Pro96 is the residue to notice first on this target. It is a rigid, greasy ring at the start of a helix, and several binder side chains converge on it. The target is a molybdopterin-binding protein from Flavobacteriaceae, and the sequence shown may be a single domain of it.

Target sequence: MQKYFSFLCALPLLLLSLQTVHAQEKITPTDHIEIVGLVENNLDIQIADLEKYNSQTLPDLVITSHKGDYRKELTQLKGILLIDLLKEVVIKADSPKILSEYYLIFEASDGYKVVYSWNELFNSPTGSHVFLITHKSGTDITKMEDRLLVVNTNDIQTGRRHIKSLSKITVKRVD

Around Pro96 lie two kinds of surface. One is apolar: the target's Leu99, Trp118, Phe122 and Ile83. The other is polar or charged: the target's Glu40, Asp84, Lys87 and Lys97, together with the exposed backbone of the loop from Val89 to Ser95.

The starting binder is a 63-residue minibinder.

Starting design: MSFAERFLEAVENGETSRFYQEIFYLYLKGSLTDEEEDFFEEYSLADSPEEVLEILERYDEEQ

In silico complex, binder last:
């Protein structure tokens, strides 16, 4: 009778361990970006669509923690300027003036979010320093673990807007 | 083609939003001429298509 009792106890433990493994999964690599919100047309940008943009060589970039501590250095970087990609996005705006009220929410596949104002991207030096990375550490975007990676080379704490596995950009206006 | 003429074409085609953001893009890239930049501050504060057109037409007249 003890053999039957031992078998029943082992089965629940196995099921619990399988559930624990699934619960530990955190992030899925992304291969496309949805652009939605206050736009004339929603866009779905695939990695293959990025070939038409100029991929430029970038300096090495130190990534910091949220507190400014050194985390790592990204090397052998190439990237496209994010505003060159965003040129394809037509924002619903009735005048030039109201664009100052717009912002963009960049969301990773794990729900991490950062914000850029429209002015920051299109009316400040920051707009020349936000890149979608196409090559990192000898690996191109199709093989990079983080896939759709966006960085801001002008941030003091670069880790605060280091966006891995970008999945969605939502255009909004303050209420 | 002048900016006023480009804007009128955008109005006819229902593309004024595209026109607005393209001017900011050109400004950021340093692609506006010095003369075009003279209107940029006033243009950027325009609050309607009618104001945009008035500003661009005034620029054309001042040239």
């Amino acid at each position: 009778m003890q053999k039957y009792f031992s078998f029943l106890c082992a089965l629940p433990l196995l099921l619990l361990s399988l559930q624990t493994v699934h619960a530990q999964e955190k992030i899925t690599p992304t291969d496309h970006i949805e652009i939605v919100g206050l736009v004339e047309n929603n866009l779905d940008i695939q990695i293959a669509d990025l070939e038409k943009y100029n991929s430029q060589t970038l300096p090495d970039l130190v990534i910091t923690s949220h507190k400014g501590d050194y985390r790592k250095e990204l090397t052998q970087l190439k990237g496209i300027l994010l505003i060159d990609l965003l040129k394809e996005v037509v924002i619903k705006a009735d005048s030039p003036k109201i664009l100052s009220e717009y912002y963009l929410i960049f969301e990773a596949s794990d729900g991490y979010k950062v914000v850029y104002s429209w002015n920051e991207l299109f009316n400040s030096p920051t707009g020349s320093h936000v890149f979608l990375i196409t090559h990192k550490s000898g690996t191109d975007i199709t093989k990079m673990e983080d896939r759709l990676l966006v960085v801001n080379t002008n941030d003091i704490q670069t880790g605060r807007r280091h966006i891995k596995s970008l999945s969605k950009i939502t255009v909004k206006r303050v209420d | 083609m002048s900016f006023a003429e480009r804007f009128l074409e955008a109005v006819e085609n229902g593309e004024t939003s595209r026109f607005y953001q393209e001017i900011f893009y050109l400004y950021l890239k340093g692609s506006l001429t010095d003369e075009e930049e003279d209107f940029f501050e006033e243009y950027s504060l325009a609050d309607s298509p009618e104001e945009v057109l008035e500003i661009l037409e005034r620029y054309d007249e001042e040239q």

Its second helix does most of the work. Binder Phe24 rests on the target's Pro96, Leu99 and Trp118, binder Leu28 covers Ile83 and Phe122, and binder Lys29 forms a salt bridge with Asp84. Binder Ser17, Tyr20 and Gln21 hydrogen-bond to the loop backbone. Binder Tyr43 and Val52, from later helices, also reach Pro96. Structures and binding effects alike are computed here, not measured; however plausible, they remain predictions.

Each variant below is compared with the reference, meaning the best-ranked design up to that point.

## Asp47→Asn with Pro49→Leu

Consider Asp47→Asn with Pro49→Leu, a pair of swaps predicted to worsen binding greatly. In the reference, binder Asp47 sits in a loop, hydrogen-bonded to the target's Ser95 and lying along Lys97. Binder Pro49, at the start of the fourth helix, only grazes Asp94. The modelled variant does not settle reliably on the site, so its new contacts cannot be read. Asparagine lacks the negative charge that suits a neighbouring lysine, which may contribute, but the two swaps are not separated. The reference stays as it was.

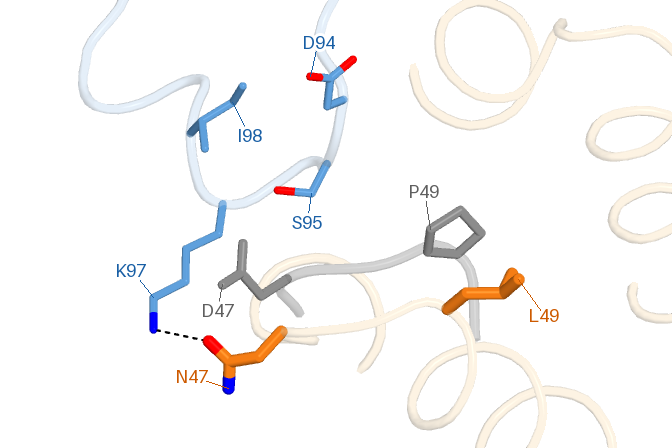
Close-up of Asp47→Asn and Pro49→Leu near the target's Asp94, Ser95, Lys97 and Ile98, with the old side chains gray, the new ones orange and the target's residues blue. Dashes in these pictures mark polar contacts in a single prediction; the text follows the consensus of the predictions, so the two can differ.

## Gln21→Asn with Ser44→Ala

Next to the reference, the variant with Gln21→Asn and Ser44→Ala is predicted to bind better. Binder Gln21, on the second helix, hydrogen-bonds to the backbone of the target's Val89 and Ile91. The shorter Asn21 keeps only the bond to Ile91, but now touches that residue as well as Val90. At position 44, on the third helix, a backbone-to-backbone hydrogen bond with Lys97 is no longer seen in this model. Elsewhere, binder Ser17 gains contact with Glu40 and Ala46 with Pro96. A closer fit of the smaller amide is one possible reason, though neither swap can be credited alone. This variant becomes the reference.

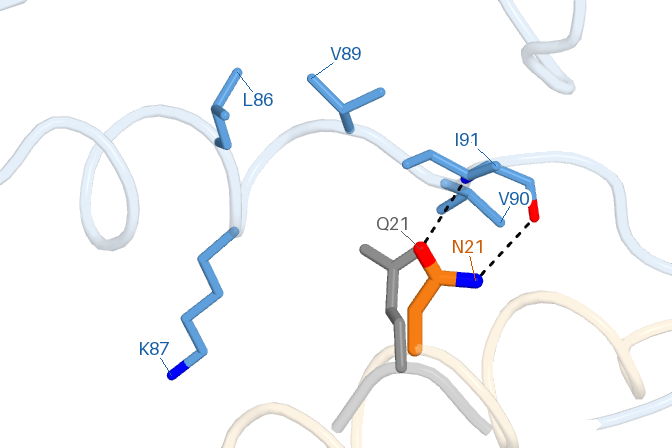
Close-up of Gln21→Asn beside the target's Leu86, Lys87, Val89, Val90 and Ile91.

## Ala46→Asn with Val52→Arg

Relative to the reference, Ala46→Asn with Val52→Arg is predicted to weaken the association with the target severely. Both original residues touch the target's Pro96: Ala46 from a loop, where its backbone also hydrogen-bonds to that of Lys97, and Val52 from the fourth helix. With the swaps, no dependable placement emerges. Arginine puts a long, charged chain where a compact apolar one met proline, a likely but unisolated problem. The reference is kept.

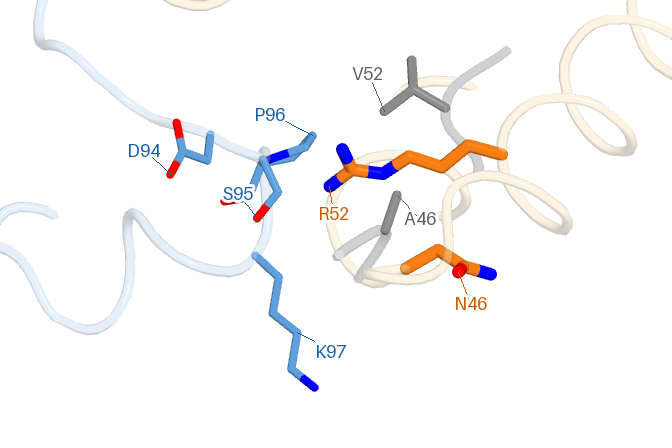
Close-up of Ala46→Asn and Val52→Arg, laid onto the earlier design's pose, with the target's Asp94, Ser95, Pro96 and Lys97.

## Asn21→Asp, Tyr25→Met and Pro49→Asp

Here Asn21→Asp, Tyr25→Met and Pro49→Asp are examined together. Binding to the target is predicted to be greatly diminished by them. Binder Asn21 had met Val90 and Ile91, while binder Tyr25, one helical turn on, hydrogen-bonded to the target's Asp84 and lay against Lys87. The modelled complex is too uncertain to show what replaces these contacts. Methionine cannot form the hydrogen bond that tyrosine made, which may be part of the loss. The reference does not change.

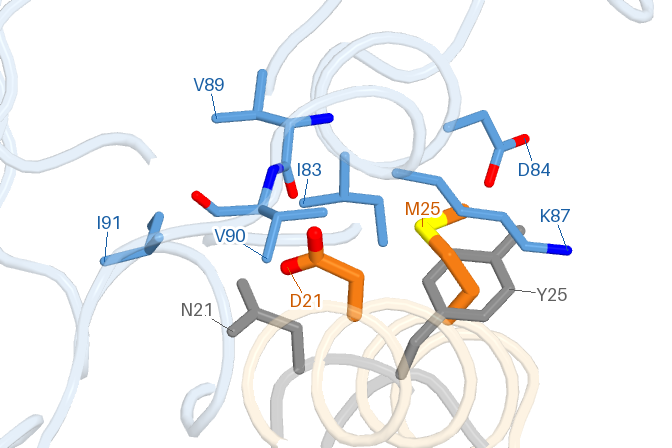
Close-up of Asn21→Asp and Tyr25→Met, laid onto the earlier design's pose, with the target's Ile83, Asp84, Lys87, Val89, Val90 and Ile91.

## Lys29→Glu

Under the Lys29→Glu variant, interaction with the target is predicted to be strongly disfavoured. Binder Lys29, near the end of the second helix, forms a salt bridge with the target's Asp84. Glu29 pairs with Lys87 instead. Binder Tyr20 and Phe24 pick up contacts with Leu99 and Phe122, but Tyr20 leaves Ala93 and Ser95, and Ser17 loses its hydrogen bond to Glu40. The likely reason is charge: the swap replaces an attraction to Asp84 with a like charge in the same neighbourhood. The variant is set aside.

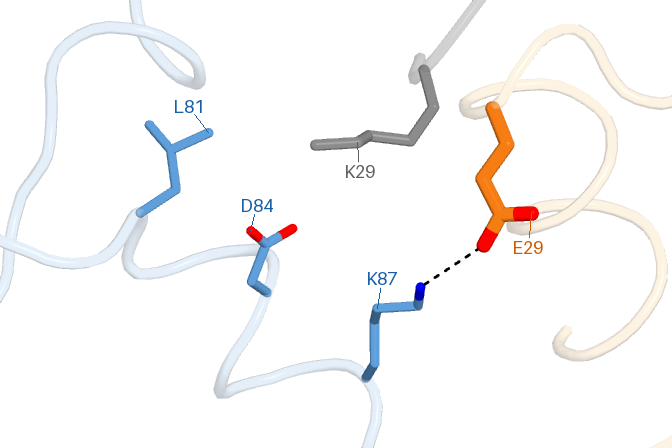
Close-up of Lys29→Glu beside the target's Leu81, Asp84 and Lys87.

## Thr16→Asn with Val52→Thr

If Thr16→Asn and Val52→Thr are made, binding to the target is likely to be poorer, according to the prediction. Binder residue 16 has no steady contact with the target before or after. Binder Val52 rests on Pro96, and Thr52 hardly reaches it. Ser17 and Tyr20 of the binder gain contacts with Lys92 and Asp94, evidently without making up the difference. Threonine is close to valine in size but more polar, so it may suit the proline less well. The reference stands.

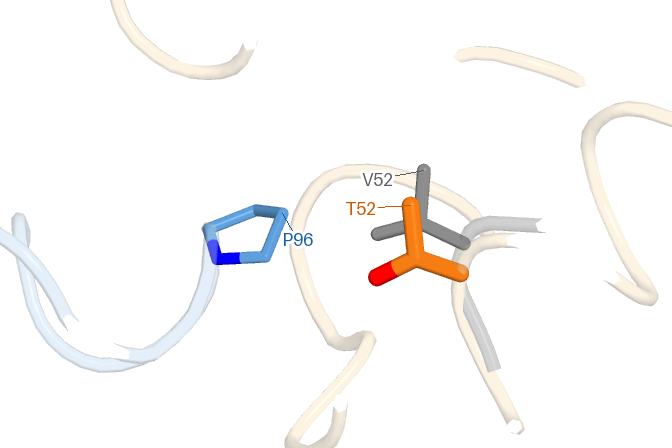
Close-up of Val52→Thr beside the target's Pro96.

## Tyr43→Phe, Ala46→Ser and Asp47→Glu

Consider Tyr43→Phe, Ala46→Ser and Asp47→Glu, which together are predicted to improve binding. Binder Phe43, on the third helix, lies on the target's Pro96 just as Tyr43 did. Ser46 likewise keeps its predecessor's contact with Pro96 and backbone hydrogen bond with Lys97. The clearest change is at position 47: Glu47 gives up the hydrogen bond to Ser95 and gains a salt bridge with Lys97. That pairing of opposite charges may help, but the three swaps are not tested apart. The variant becomes the reference.

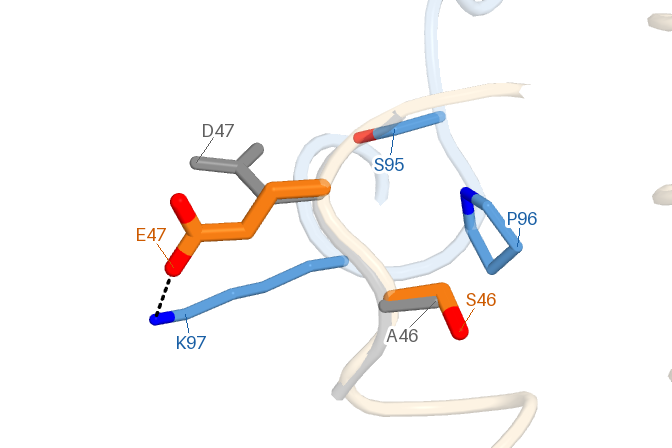
Close-up of Ala46→Ser and Asp47→Glu beside the target's Ser95, Pro96 and Lys97.

## Ser17→Thr, Tyr25→Phe and Ala44→Pro

Next to the reference, the variant with Ser17→Thr, Tyr25→Phe and Ala44→Pro is predicted to bind the target much worse. Binder Ser17, early in the second helix, hydrogen-bonds to Glu40 and to the backbone of Ala93. Tyr25 bonds to Asp84, and the backbone of Ala44 bonds to that of Lys97. None of these can be traced in the variant, whose position on the target is unresolved. Proline's ring restricts the backbone, making it one suspect among three. The reference is retained.

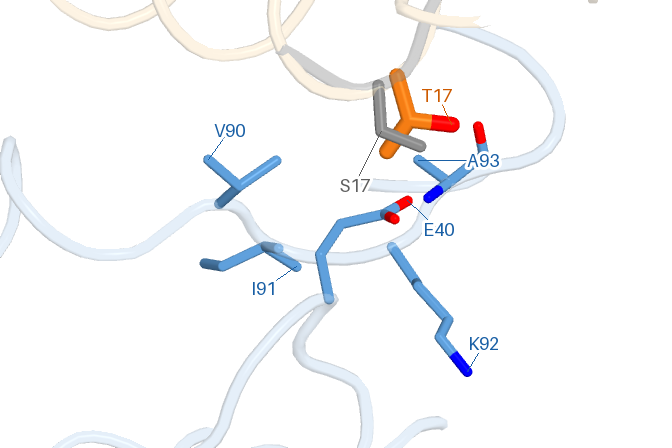
Close-up of Ser17→Thr, laid onto the earlier design's pose, with the target's Glu40, Val90, Ile91, Lys92 and Ala93.

## Asn21→Tyr

Relative to the reference, Asn21→Tyr is predicted to weaken the association with the target markedly. Binder Asn21 is small, sits against Val90 and Ile91, and hydrogen-bonds to the backbone of Ile91. Tyr21 leaves the model without a trustworthy arrangement at the interface. Since this swap stands alone, the predicted loss belongs to it, and the much larger ring probably does not fit where the amide did. Asn21 remains in the reference.

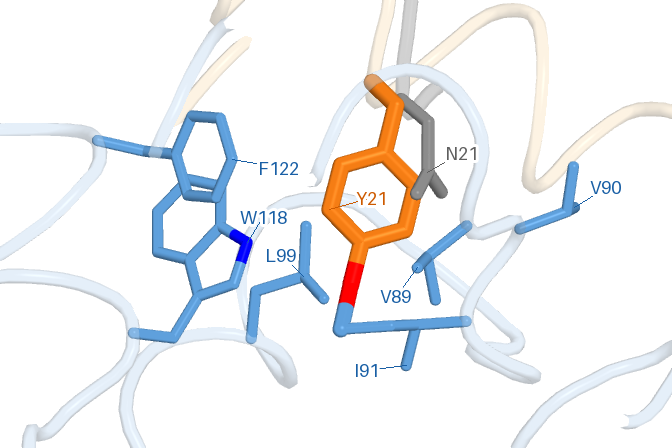
Close-up of Asn21→Tyr with the target's Val89, Val90, Ile91, Leu99, Trp118 and Phe122.

## Tyr20→Leu, Leu28→Ser and Lys29→Phe

Here Tyr20→Leu, Leu28→Ser and Lys29→Phe are examined. Binding to the target is predicted to be diminished by the set. Binder Leu20 holds Tyr20's contacts with Ser95 and Pro96. Ser28 exchanges Leu28's apolar contact with Ile83 and Phe122 for a hydrogen bond to the backbone of Phe122. Phe29 covers Ile83, Phe122 and Gly127 but gives up the salt bridge to Asp84. Losing that charge pairing may cost more than the new apolar contact returns, although the swaps are not separated. The reference is unchanged.

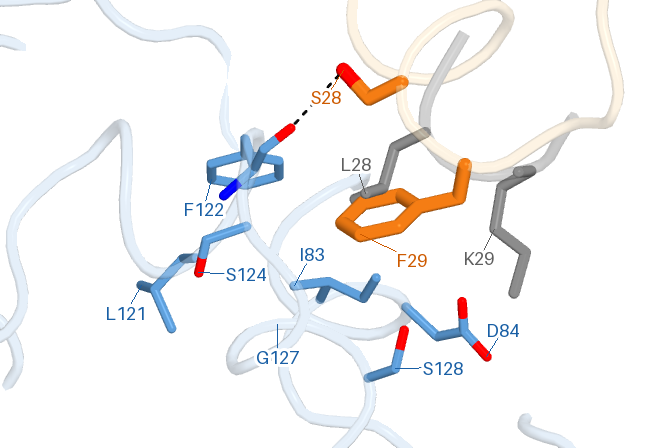
Close-up of Lys29→Phe and Leu28→Ser with the target's Ile83, Asp84, Leu121, Phe122, Ser124, Gly127 and Ser128.

## Ser17→Ile

Under the Ser17→Ile variant, interaction with the target is predicted to be heavily disfavoured. Binder Ser17 contacts Lys92 and hydrogen-bonds both to Glu40 and to the backbone of Ala93. With Ile17, the computed complex is not well defined. Isoleucine's side chain cannot hydrogen-bond, so it leaves the polar partners unsatisfied, which is a probable reason for the loss. Ser17 stays in the reference.

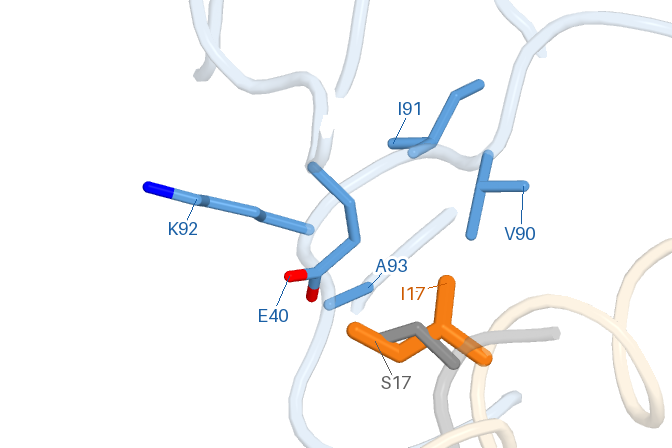
Close-up of Ser17→Ile with the target's Glu40, Val90, Ile91, Lys92 and Ala93.

## Phe43→Trp

If Phe43→Trp is made, binding to the target is likely to be far poorer, by the prediction. Yet the listed contact is the same: binder Trp43 lies on the target's Pro96, as Phe43 did. The contacts therefore do not explain the result. Tryptophan's greater bulk may strain the surroundings, but that is only a guess. Phe43 is kept.

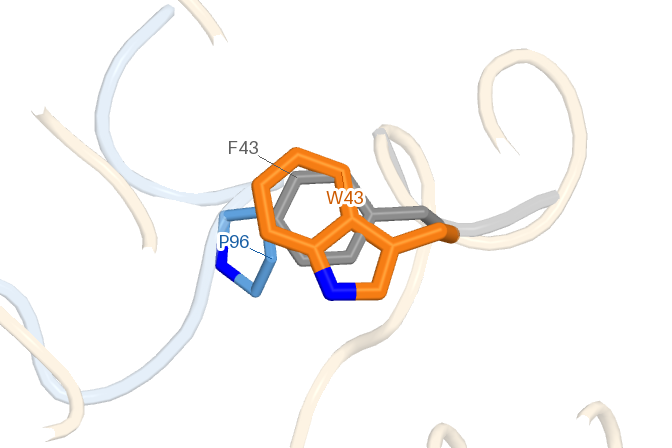
Close-up of Phe43→Trp beside the target's Pro96.

## Ser17→Ala with Leu45→Arg

Consider Ser17→Ala with Leu45→Arg, which is predicted to worsen binding. Binder Ala17 still touches Glu40, but both of Ser17's hydrogen bonds and its contact with Lys92 are gone. Position 45, on the third helix, has only a marginal contact with Lys97 before and after. The missing hydroxyl is the more visible change, though placing an arginine near a lysine could also count. The reference is not replaced.

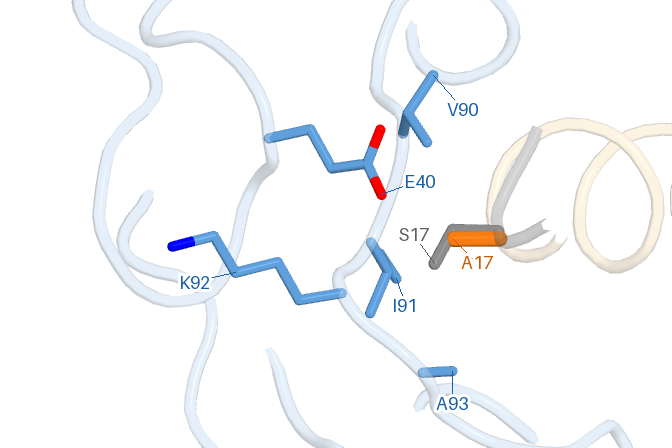
Close-up of Ser17→Ala with the target's Glu40, Val90, Ile91, Lys92 and Ala93.

## Ser17→Tyr, Tyr25→Phe and Leu28→Gln

Next to the reference, the variant with Ser17→Tyr, Tyr25→Phe and Leu28→Gln is predicted to bind worse. Binder Tyr17 keeps the hydrogen bond to Glu40 and spreads over Val90, Lys92 and Ala93, but loses the bond to Ala93's backbone. Phe25 can no longer hydrogen-bond to Asp84, and Gln28 no longer touches Ile83. Binder Arg18 gains a salt bridge with Glu40, while binder Glu15 comes near that same acid. The broader contact at 17 may not offset the losses at 25 and 28. The reference holds.

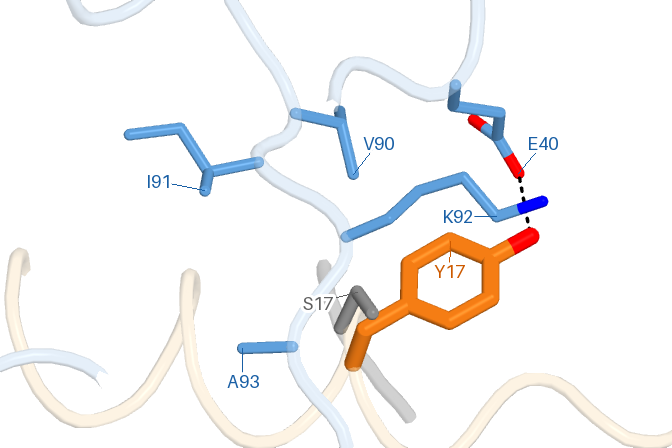
Close-up of Ser17→Tyr with the target's Glu40, Val90, Ile91, Lys92 and Ala93.

## Asn21→Trp with Phe24→Val

Relative to the reference, Asn21→Trp with Phe24→Val is predicted to weaken the association with the target by a wide margin. Binder Phe24, mid-helix, spans Pro96, Leu99 and Trp118, beside Asn21's contacts with Val90 and Ile91. The variant has no clearly modelled interface. A likely reason is mismatched size, with a large ring replacing a small amide and a short side chain replacing a broad aromatic one. The reference remains.

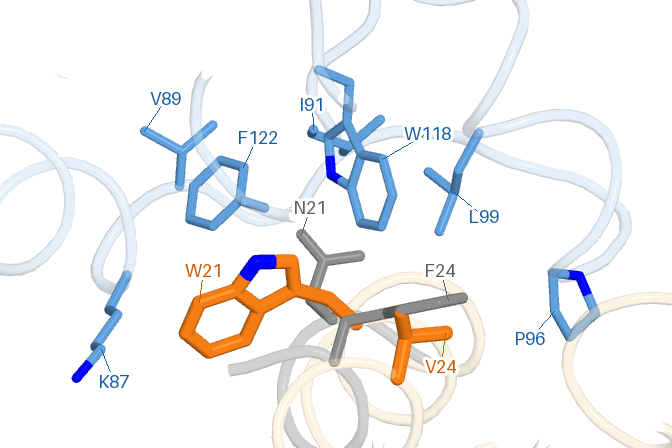
Close-up of Asn21→Trp and Phe24→Val with the target's Lys87, Val89, Ile91, Pro96, Leu99, Trp118 and Phe122.

## Leu28→Ile

Here Leu28→Ile is examined. Binding to the target is predicted to be enhanced by it. Binder Ile28 touches the same two residues as Leu28, the target's Ile83 and Phe122. What differs is next door: binder Tyr27 now contacts and hydrogen-bonds to Asn123. The two side chains are equally apolar and equal in size, differing only in where they branch, so a subtle shift in packing may be what lets Tyr27 engage. This variant becomes the reference.

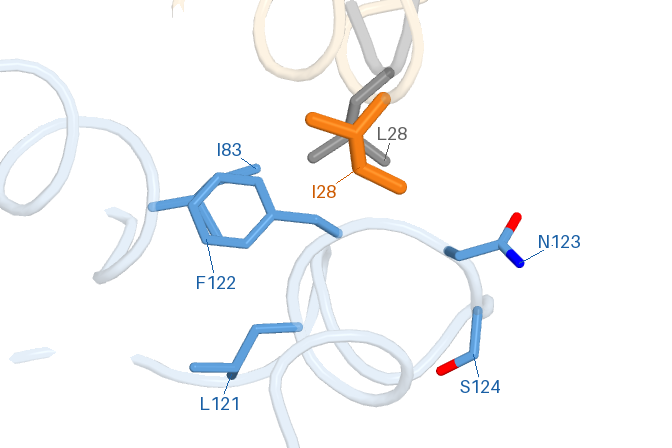
Close-up of Leu28→Ile with the target's Ile83, Leu121, Phe122, Asn123 and Ser124.

## Arg18→Asp, Tyr25→Phe and Val52→Ile

Under the variant with Arg18→Asp, Tyr25→Phe and Val52→Ile, interaction with the target is predicted to be profoundly disfavoured. Binder Asp18 still meets Val90, and Ile52 still meets Pro96. Phe25 keeps its contact with Lys87 but loses the hydrogen bond to Asp84. Binder Tyr27 also loses Asn123, and Ser46 loses Pro96. Fewer polar contacts may explain part of the drop, but the swaps cannot be told apart. The reference is carried on.

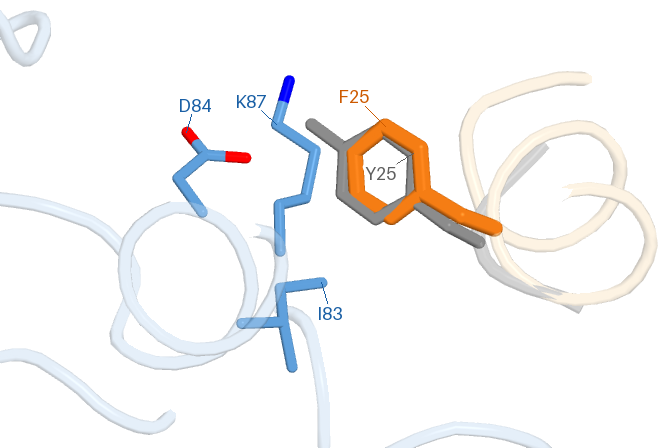
Close-up of Tyr25→Phe with the target's Ile83, Asp84 and Lys87.

## Ala44→Phe

If Ala44→Phe is made, binding to the target is likely to be much poorer, by the prediction. Binder Phe44 preserves the backbone hydrogen bond with Lys97 and even gains contact with Trp118. Against that, binder Tyr27 loses both its contact and its hydrogen bond with Asn123. The bulky ring may push the binder slightly out of place, so that a local gain costs contacts elsewhere. Ala44 stays.

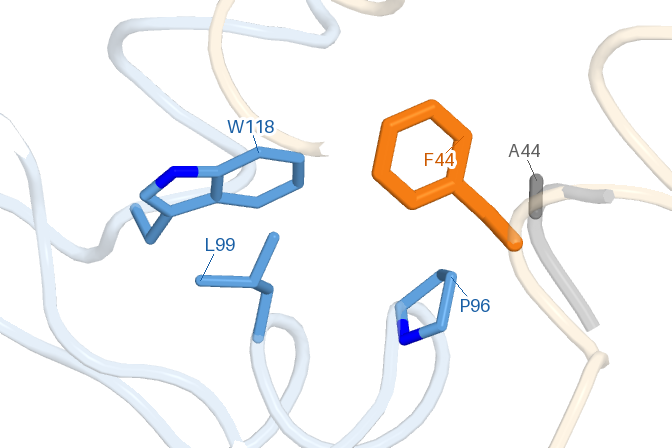
Close-up of Ala44→Phe with the target's Pro96, Leu99 and Trp118.

## Phe24→Arg

Consider Phe24→Arg, which is predicted to worsen binding drastically. Binder Arg24 touches Trp118 and Phe122 but abandons Pro96 and Leu99, and Tyr27's contacts with Asn123 vanish too. A charged side chain is probably a poor substitute for an aromatic one on so apolar a surface. The reference keeps Phe24.

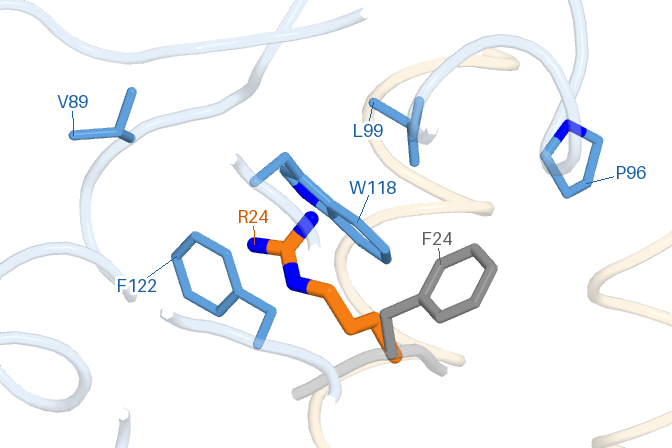
Close-up of Phe24→Arg with the target's Val89, Pro96, Leu99, Trp118 and Phe122.

## The final design

The overall best is the Leu28→Ile variant, predicted to bind far better than the starting design. It carries six swaps: Gln21→Asn, Leu28→Ile, Tyr43→Phe, Ser44→Ala, Ala46→Ser and Asp47→Glu.

Final design: MSFAERFLEAVENGETSRFYNEIFYLYIKGSLTDEEEDFFEEFALSESPEEVLEILERYDEEQ

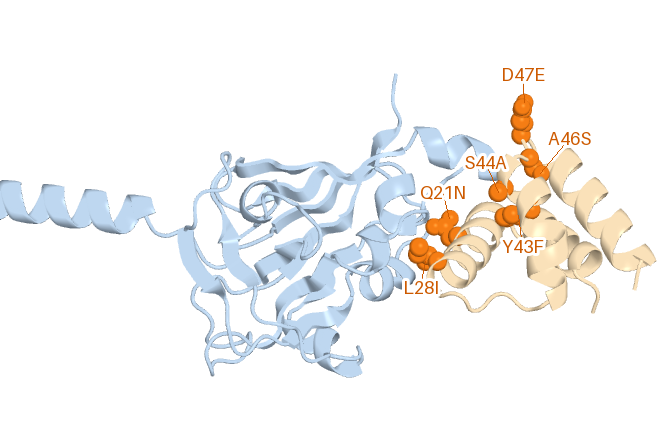
The whole final complex, with the target in pale blue, the binder in pale orange and the side chains that differ from the start as orange spheres.

## What this target wants from a binder

The predictions favor an apolar centre with a polar rim. At the centre, binder position 24 wants a broad aromatic such as phenylalanine over the target's Pro96, Leu99 and Trp118; arginine alone costs a great deal. Position 28 wants a branched apolar residue against Ile83 and Phe122, with isoleucine preferred to leucine. Position 43 favors phenylalanine over tryptophan. Valine at 52 is the safest choice, though its replacements were only tried alongside other swaps.

On the rim, position 29 needs a positive charge facing Asp84, and reversing it is strongly disfavoured. Position 17 wants a small hydroxyl: isoleucine alone does badly, and threonine, alanine and tyrosine appear only in weaker combinations. Position 21 favors a small, neutral amide, and tyrosine there is clearly too much. Tyrosine at 25 looks worth keeping for its bond to Asp84, though it was never tested alone. Glutamate at 47 suits Lys97, but it arrived with two other swaps, so its own share is unknown.

What to avoid is bulk where the fit is close, as at 21, 43 and 44, charge on the apolar centre, and an acid facing Asp84. A new contact is not proof of a gain: several variants add one and are still predicted to bind worse.